# Minibinder variants against 6,7-dimethyl-8-ribityllumazine synthase

The target is 6,7-dimethyl-8-ribityllumazine synthase from Flavobacteriales.

Target sequence: MSAKKTGKILSRSITINNPSKIKIACVISEWHNEITESFYSGALNKFSQHGILENNIDKVYVPGSFELIFATKNLINKDYDAIISMGCIIQGETKHFDFISSAVVDGIKDLNIISNIPIILCVSTDQNIQQSVDRSGGKLGNKGADSAEAALKMIMINSK

Starting binder sequence: DLLELFKKAFDKADKEEEKLLKENGFDDSDKPDFNHVKLAARVALFEQGYSKEEVDEMEKAFLKDYRKNQ

Predicted structure:
């Protein structure tokens, strides 16, 4: 069994101060909603394992991955400790796959540069939908759960 | 016939995940996760052109039958 294929066993433990006070926003693209909801469910489960209250996790739905940029921008000055932007972009479903994928990543990168809170990119960019399904739960992990762990680690970095 | 449509997609997804797990070093005692296989089945049905409402009804029929046989 290779623990490094999952990445979970080799991760450092997270100790969260006052987890009941941590507030998270999840911006969720409705394009391939089955996938993005699974990312959210994985994130919610990971946050619960660390004592984060579900009532402190807000959801904001947007039509597609490009709209993640604007909705995330509107949240960076609210009272959140981190934002997770969740999307799924599949090659072959858009004639502009490379353009849209790059625009989303660059947009979230730009927001991170000006934001005082971490913004976690949880956007799959895959060749086919099955690749995204493979990382949406089960034994191979959940991209949303990994993103929640990253959010908590970045919150700790920001608090220092 | 809703049950059979979902069951066919579910059984196919289950076998595909078993193969994927084997390729990634899991042994035969590591069975595919039920909720993950169900997600894969839903996605496969969307790819076939079924609407969300249609897939929801297929899943409902499948879950009712699955729970009766547990």
């Amino acid at each position: 069994m290779s623990a490094k294929k999952t990445g979970k066993i080799l991760s450092r433990s997270i100790t969260i101060n006052n987890p009941s006070k941590i507030k998270i926003a999840c911006v969720i693209s409705e394009w391939h909603n089955e996938i993005t909801e699974s990312f959210y469910s994985g994130a919610l489960n990971k946050f619960s394992q660390h004592g984060i209250l579900e009532n402190n996790i807000d959801k904001v739905y947007v039509p597609g991955s490009f709209e993640l940029i604007f909705a995330t921008k509107n949240l960076i000055n609210k009272d959140y400790d981190a934002i997770i932007s969740m999307g799924c972009i599949i090659q072959g479903e858009t004639k502009h796959f490379d353009f849209i994928s790059s625009a989303v990543v660059d947009g979230i990168k730009d927001l991170n540069i000006i934001s005082n809170i971490p913004i976690i990119l949880c956007v799959s960019t895959d060749q086919n939908i099955q690749q995204s399904v493979d990382r949406s739960g089960g034994k191979l992990g959940n991209k949303g759960a990994d993103s929640a762990e990253a959010a908590l680690k970045m919150i700790m970095i920001n608090s220092k | 016939d809703l049950l059979e449509l979902f069951k066919k997609a579910f059984d196919k997804a289950d076998k595909e995940e078993e193969k994927l797990l084997k390729e990634n070093g899991f042994d035969d005692s590591d069975k595919p996760d039920f909720n993950h296989v169900k997600l894969a089945a839903r996605v496969a049905l969307f790819e076939q052109g079924y609407s969300k409402e249609e897939v929801d009804e297929m899943e409902k029929a499948f879950l009712k039958d699955y729970r009766k046989n547990q």

All structures and binding effects here are computed estimates that await experimental confirmation.

Variant 1. N24Y is predicted to be very harmful relative to the starting design. Binder N24, in helix 1, rests against target L140, whereas the tyrosine variant cannot be placed reliably on the target. The aromatic ring may be too bulky for this spot.

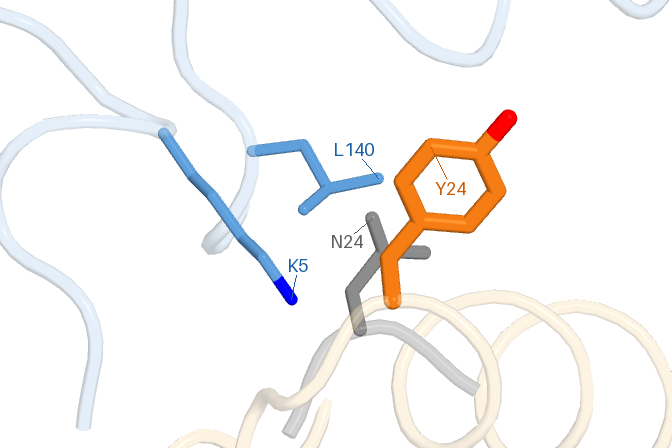
N24Y laid onto the earlier design's pose, with the old side chain gray, the new one orange, and target K5 and L140 blue. Throughout, dashed lines are the polar contacts of just the one model drawn; the discussion ignores those that don't recur across predictions.

Variant 2. R42L gives a large predicted loss. Binder R42, in helix 2, forms a salt bridge with target E34, and with leucine there is no dependable model of the complex. Leucine cannot pair with a carboxylate, which suggests that the positive charge matters.

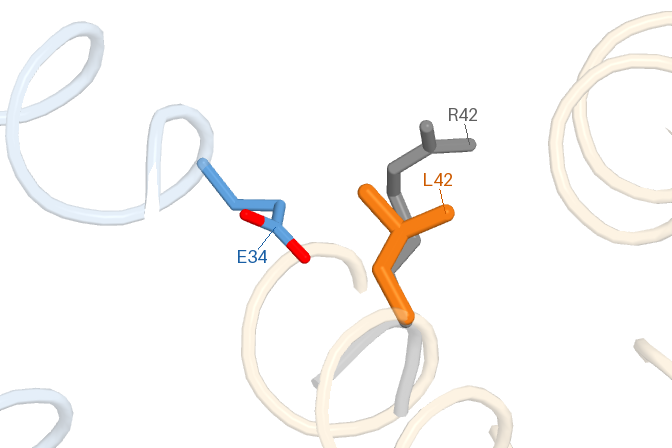
R42L beside target E34.

Variant 3. With L39N, the modelled interaction gets much weaker. The original leucine in binder helix 2 lies against target E34; with asparagine, the binder's placement becomes uncertain. A polar amide is probably a poor substitute for leucine's nonpolar surface.

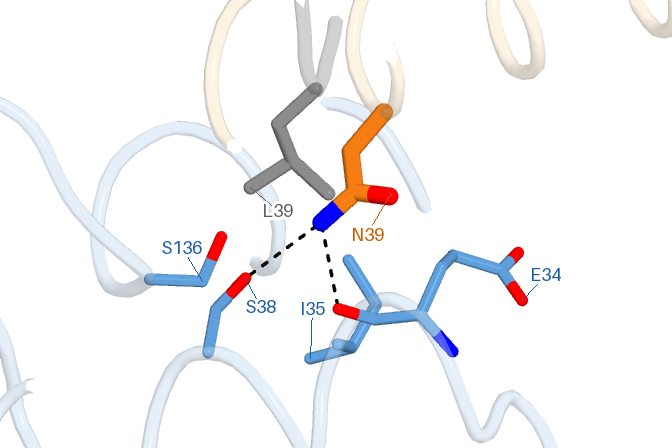
L39N with target E34, I35, S38 and S136.

Variant 4. F26N/D30Y is computed to be highly unfavorable. In the binder's loop, F26 covers target K139 and L140, while D30 only grazes K139. The variant has no trustworthy bound arrangement. Losing the phenylalanine's hydrophobic contact is a plausible cause, but the two mutations are not tested separately.

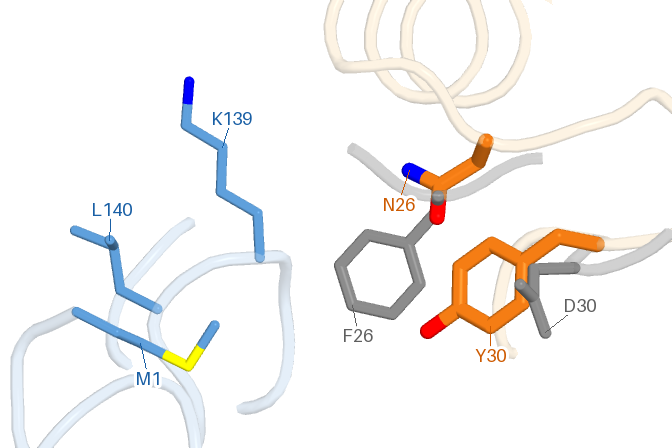
F26N/D30Y with target M1, K139 and L140.

Variant 5. L20K is predicted to be helpful, and this variant replaces the starting design as the best design so far. The leucine in binder helix 1 touches target D134 and L140. Lysine keeps the D134 contact and adds a salt bridge to it, a likely source of the gain. Binder L21 also picks up target L140, and binder D30 settles against target K139. Binder E47 no longer sits near the like charge of target E93, although binder E17 now approaches the acidic D134.

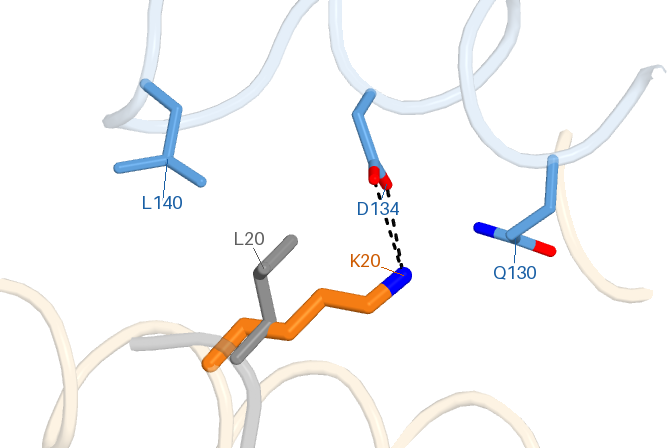
L20K with target Q130, D134 and L140.

Variant 6. K20S/R42K is a predicted loss against the L20K design. Serine gives up the packing and salt bridge with target D134 and only brushes target L140, which binder L21 also releases. Binder K42 preserves the salt bridge to target E34. That points toward position 20 as the cause, though lysine may not fully replace arginine at 42.

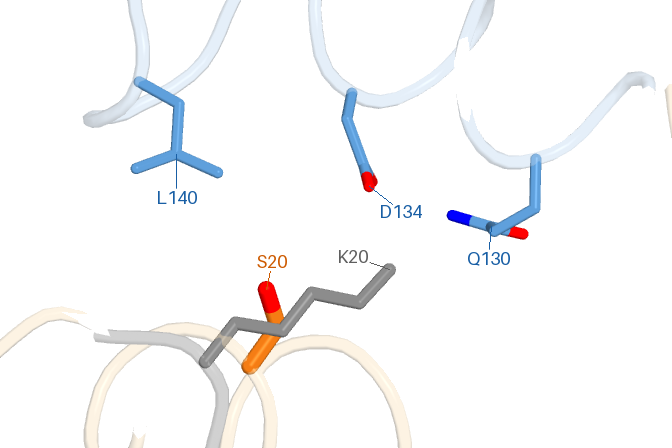
K20S with target Q130, D134 and L140.

Variant 7. N24V/D27I is computed to be unfavorable. Binder residue 24 trades target L140 for K139, while loop residue 27 makes no lasting contact in either form. The binder shifts: its H36 gains a hydrogen bond to the backbone of target S136, but its K20, L21 and F26 lose their packing against target D134, L140 and K139, respectively. Those losses may outweigh the new bond.

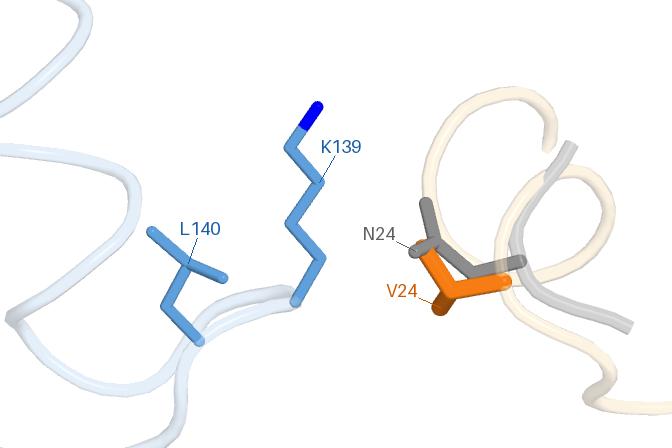
N24V with target K139 and L140.

Variant 8. V43N/F46Y makes the modelled interaction much weaker. In binder helix 2, N43 retains valine's contacts with target I129 and V133 and adds a hydrogen bond to target Q130. Binder Y46 stays against target E34 and also hydrogen-bonds to it. Binder L39 and R42 gain some packing, while binder H36 loses its packing on V133. The new bonds may not repay the cost of burying polar groups, particularly beside the hydrophobic I129 and V133.

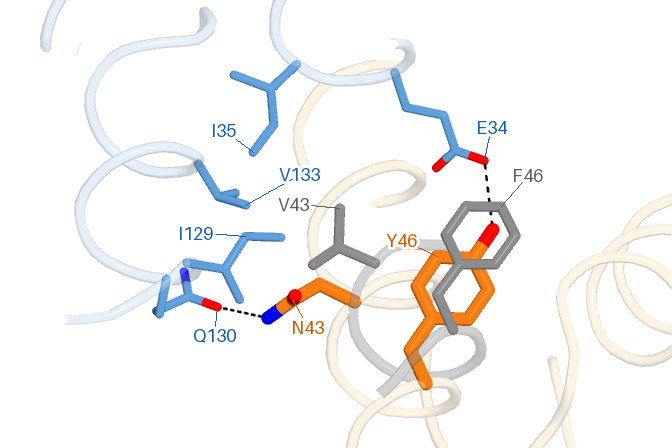
V43N/F46Y with target E34, I35, I129, Q130 and V133.

Variant 9. E17D/F46L brings a predicted gain, and both mutations join L20K in the best design so far. The shorter acid at binder position 17 no longer approaches target D134, which may ease repulsion. Binder L46 leans on target E34 as the phenylalanine did, perhaps with a better fit, although binder H36 stops packing against target V133. Either mutation could account for the gain.

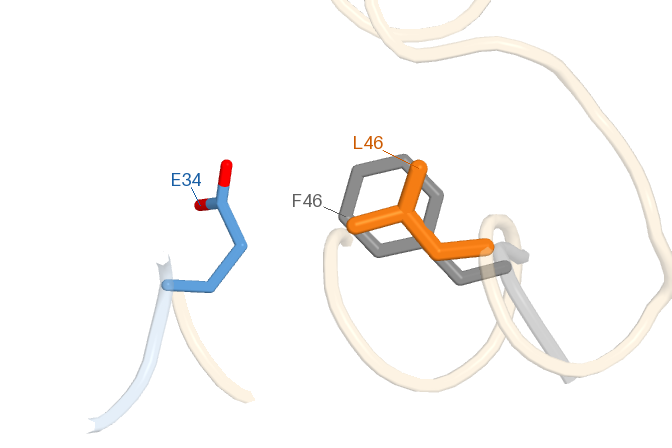
F46L beside target E34.

Variant 10. D28E is predicted to be harmless, leaving the design about where it was, and is not carried forward. Neither acid at this binder loop position makes a persistent contact with the target, so a longer side chain of the same charge presumably has little to affect.

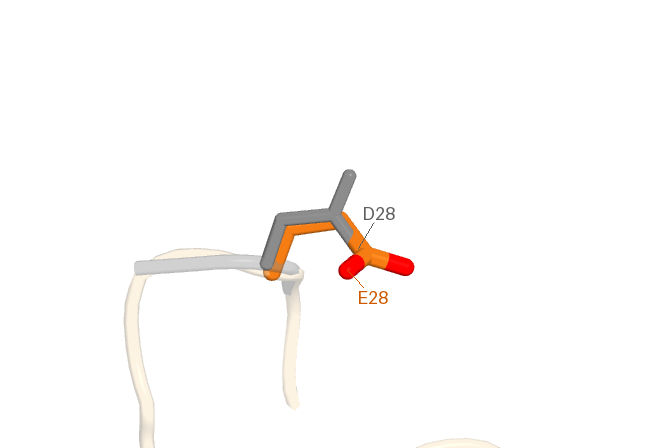
D28E, with no target residue near enough to be drawn.

Variant 11. For N24D/L39A, the predicted loss is large. Binder N24 and L39 contact target L140 and E34, respectively, and once they are replaced no convincing complex emerges. Aspartate would put a charge beside a hydrophobic residue, and alanine removes most of leucine's packing surface. Both positions were sensitive to single mutations earlier, so both may contribute.

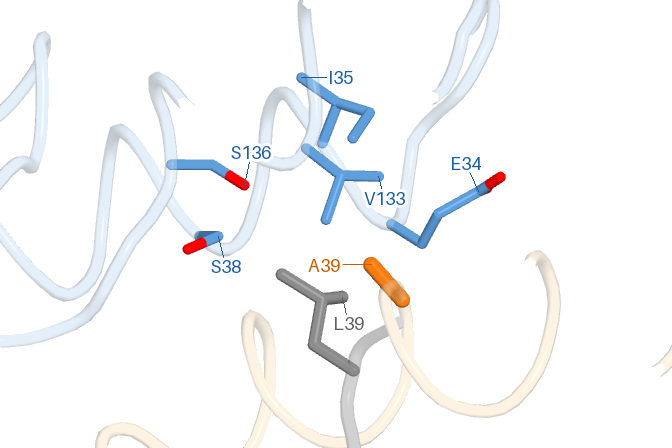
L39A with target E34, I35, S38, V133 and S136.

Variant 12. E16Y/K22L is computed to be favorable, and the pair is added to the best design so far. In binder helix 1, E16 scarcely reaches target Q130, whereas tyrosine lies against it and hydrogen-bonds to target D134. Binder residue 22 has no steady contact before or after. Binder H36 regains its packing on target V133, and binder V43 reaches target E34. In exchange, binder K20 loses its salt bridge, binder D17 comes near the like-charged D134, and binder D30 stops packing against target K139. The tyrosine is the more visible explanation, but L22 could help indirectly through the helix.

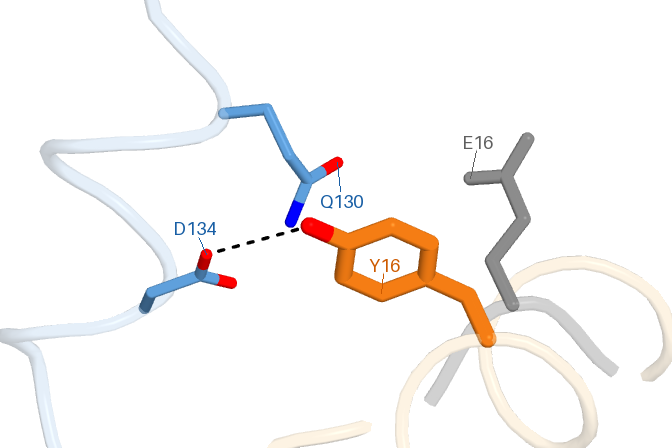
E16Y with target Q130 and D134.

Variant 13. With K20R/D27Y, the modelled interaction gets weaker. Binder K20 by now only skims target D134 and L140. Arginine restores a salt bridge to D134, but binder Y16 loses its hydrogen bond to the same residue, so the two side chains may compete for the carboxylate. Binder position 27 still makes no stable contact, though an indirect effect is possible.

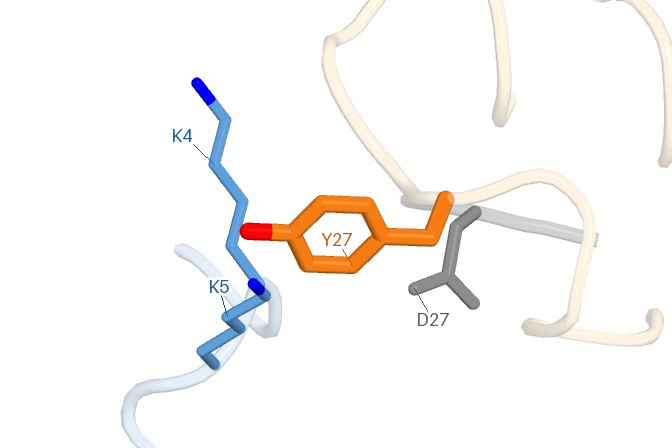
D27Y with target K4 and K5.

Variant 14. L21V/K31L is predicted to be very harmful. Binder L21 spans target K139 and L140, but the shorter valine reaches only K139. In the binder's loop, the backbone hydrogen bond from K31 to K139 gives way to a glancing contact. Binder D30 also loses a salt bridge with K139, and binder D33 leaves target G138. Since leucine offers the same backbone groups as lysine, the loop has probably moved.

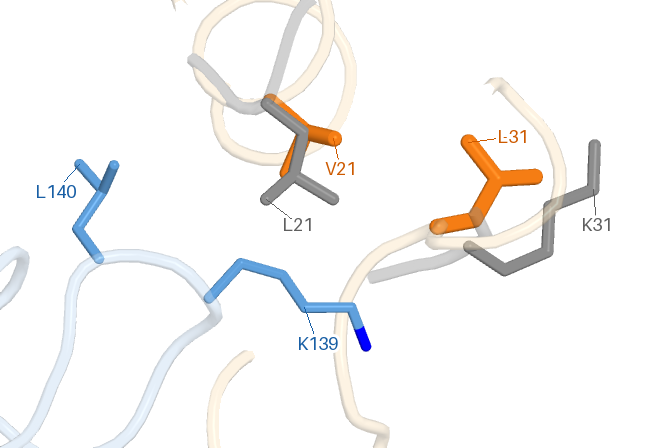
L21V/K31L with target K139 and L140.

Variant 15. H36Y/V43I produces a large predicted loss. Binder H36, in helix 2, hydrogen-bonds to the backbone of target V133 and nestles against V133, G137 and G138, while binder V43 meets target E34, I129 and V133. The variant's position on the target is unresolved. Both replacements are larger, and either could crowd a close fit.

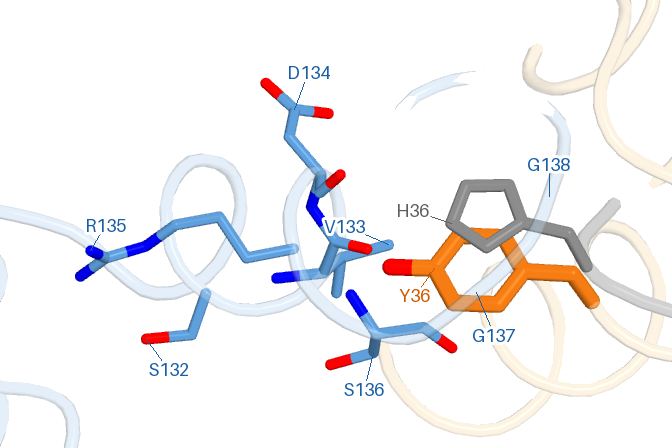
H36Y laid onto the earlier design's pose, with target residues S132 through G138.

Variant 16. Y16N/V43Y is computed to be strongly unfavorable. Binder N16 loses the tyrosine's contacts with target Q130 and D134. Binder Y43 still touches target I129 and V133 but exchanges E34 for I35. Binder K20 recovers its salt bridge to D134 and binder D17 is no longer near that acid, yet the binder loop loses its salt bridge to target K139 and its contact with G138. The missing ring at 16, the added bulk at 43, or both may be responsible.

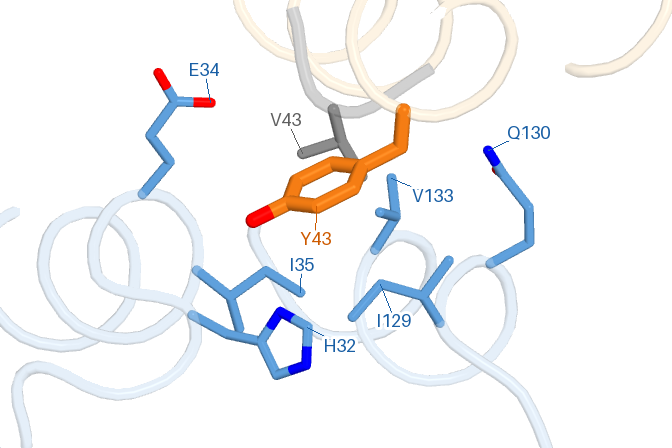
V43Y with target H32, E34, I35, I129, Q130 and V133.

The best design overall is variant 12, which carries E16Y/E17D/L20K/K22L/F46L. Its predicted gain over the starting design is large, and its interface is modelled with confidence.

Final binder sequence: DLLELFKKAFDKADKYDEKKLLENGFDDSDKPDFNHVKLAARVALLEQGYSKEEVDEMEKAFLKDYRKNQ

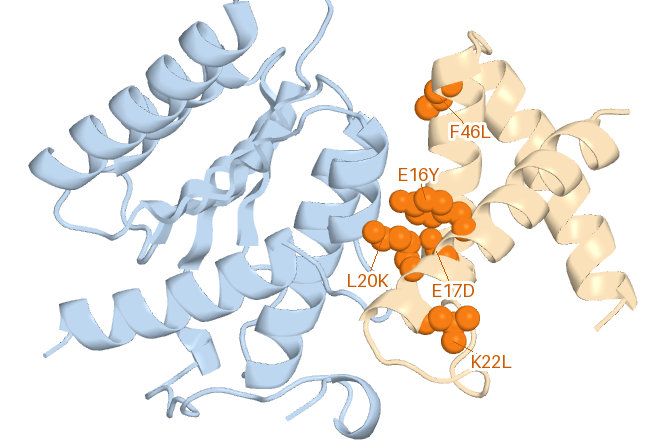
The whole final complex, with the target pale blue, the binder pale orange, and side chains that differ from the start as orange spheres.

Against this target, the predictions favor a binder whose helix 2 fits closely over target E34, I129 and V133. That means a positive charge at binder position 42, where arginine pairs with E34, and modest nonpolar side chains around it: L39, V43 and L46. They also favor keeping binder H36 against the target backbone at V133, G137 and G138. Variants with a polar or very small residue at 39, a polar or larger one at 43, or tyrosine at 36 all show large predicted losses, though most carry a second mutation.

Around target K139 and L140, the predictions favor keeping the binder's hydrophobic L21 and F26 and its small, neutral N24, along with a loop in which D30 and the K31 backbone engage K139. At target D134 they favor a polar partner: a salt bridge from binder K20 or, in the final design, a hydrogen bond from binder Y16, whose ring also covers target Q130. They argue against adding salt bridges or hydrogen bonds at the expense of existing contacts, since several variants gain such a bond and are still predicted to bind more weakly.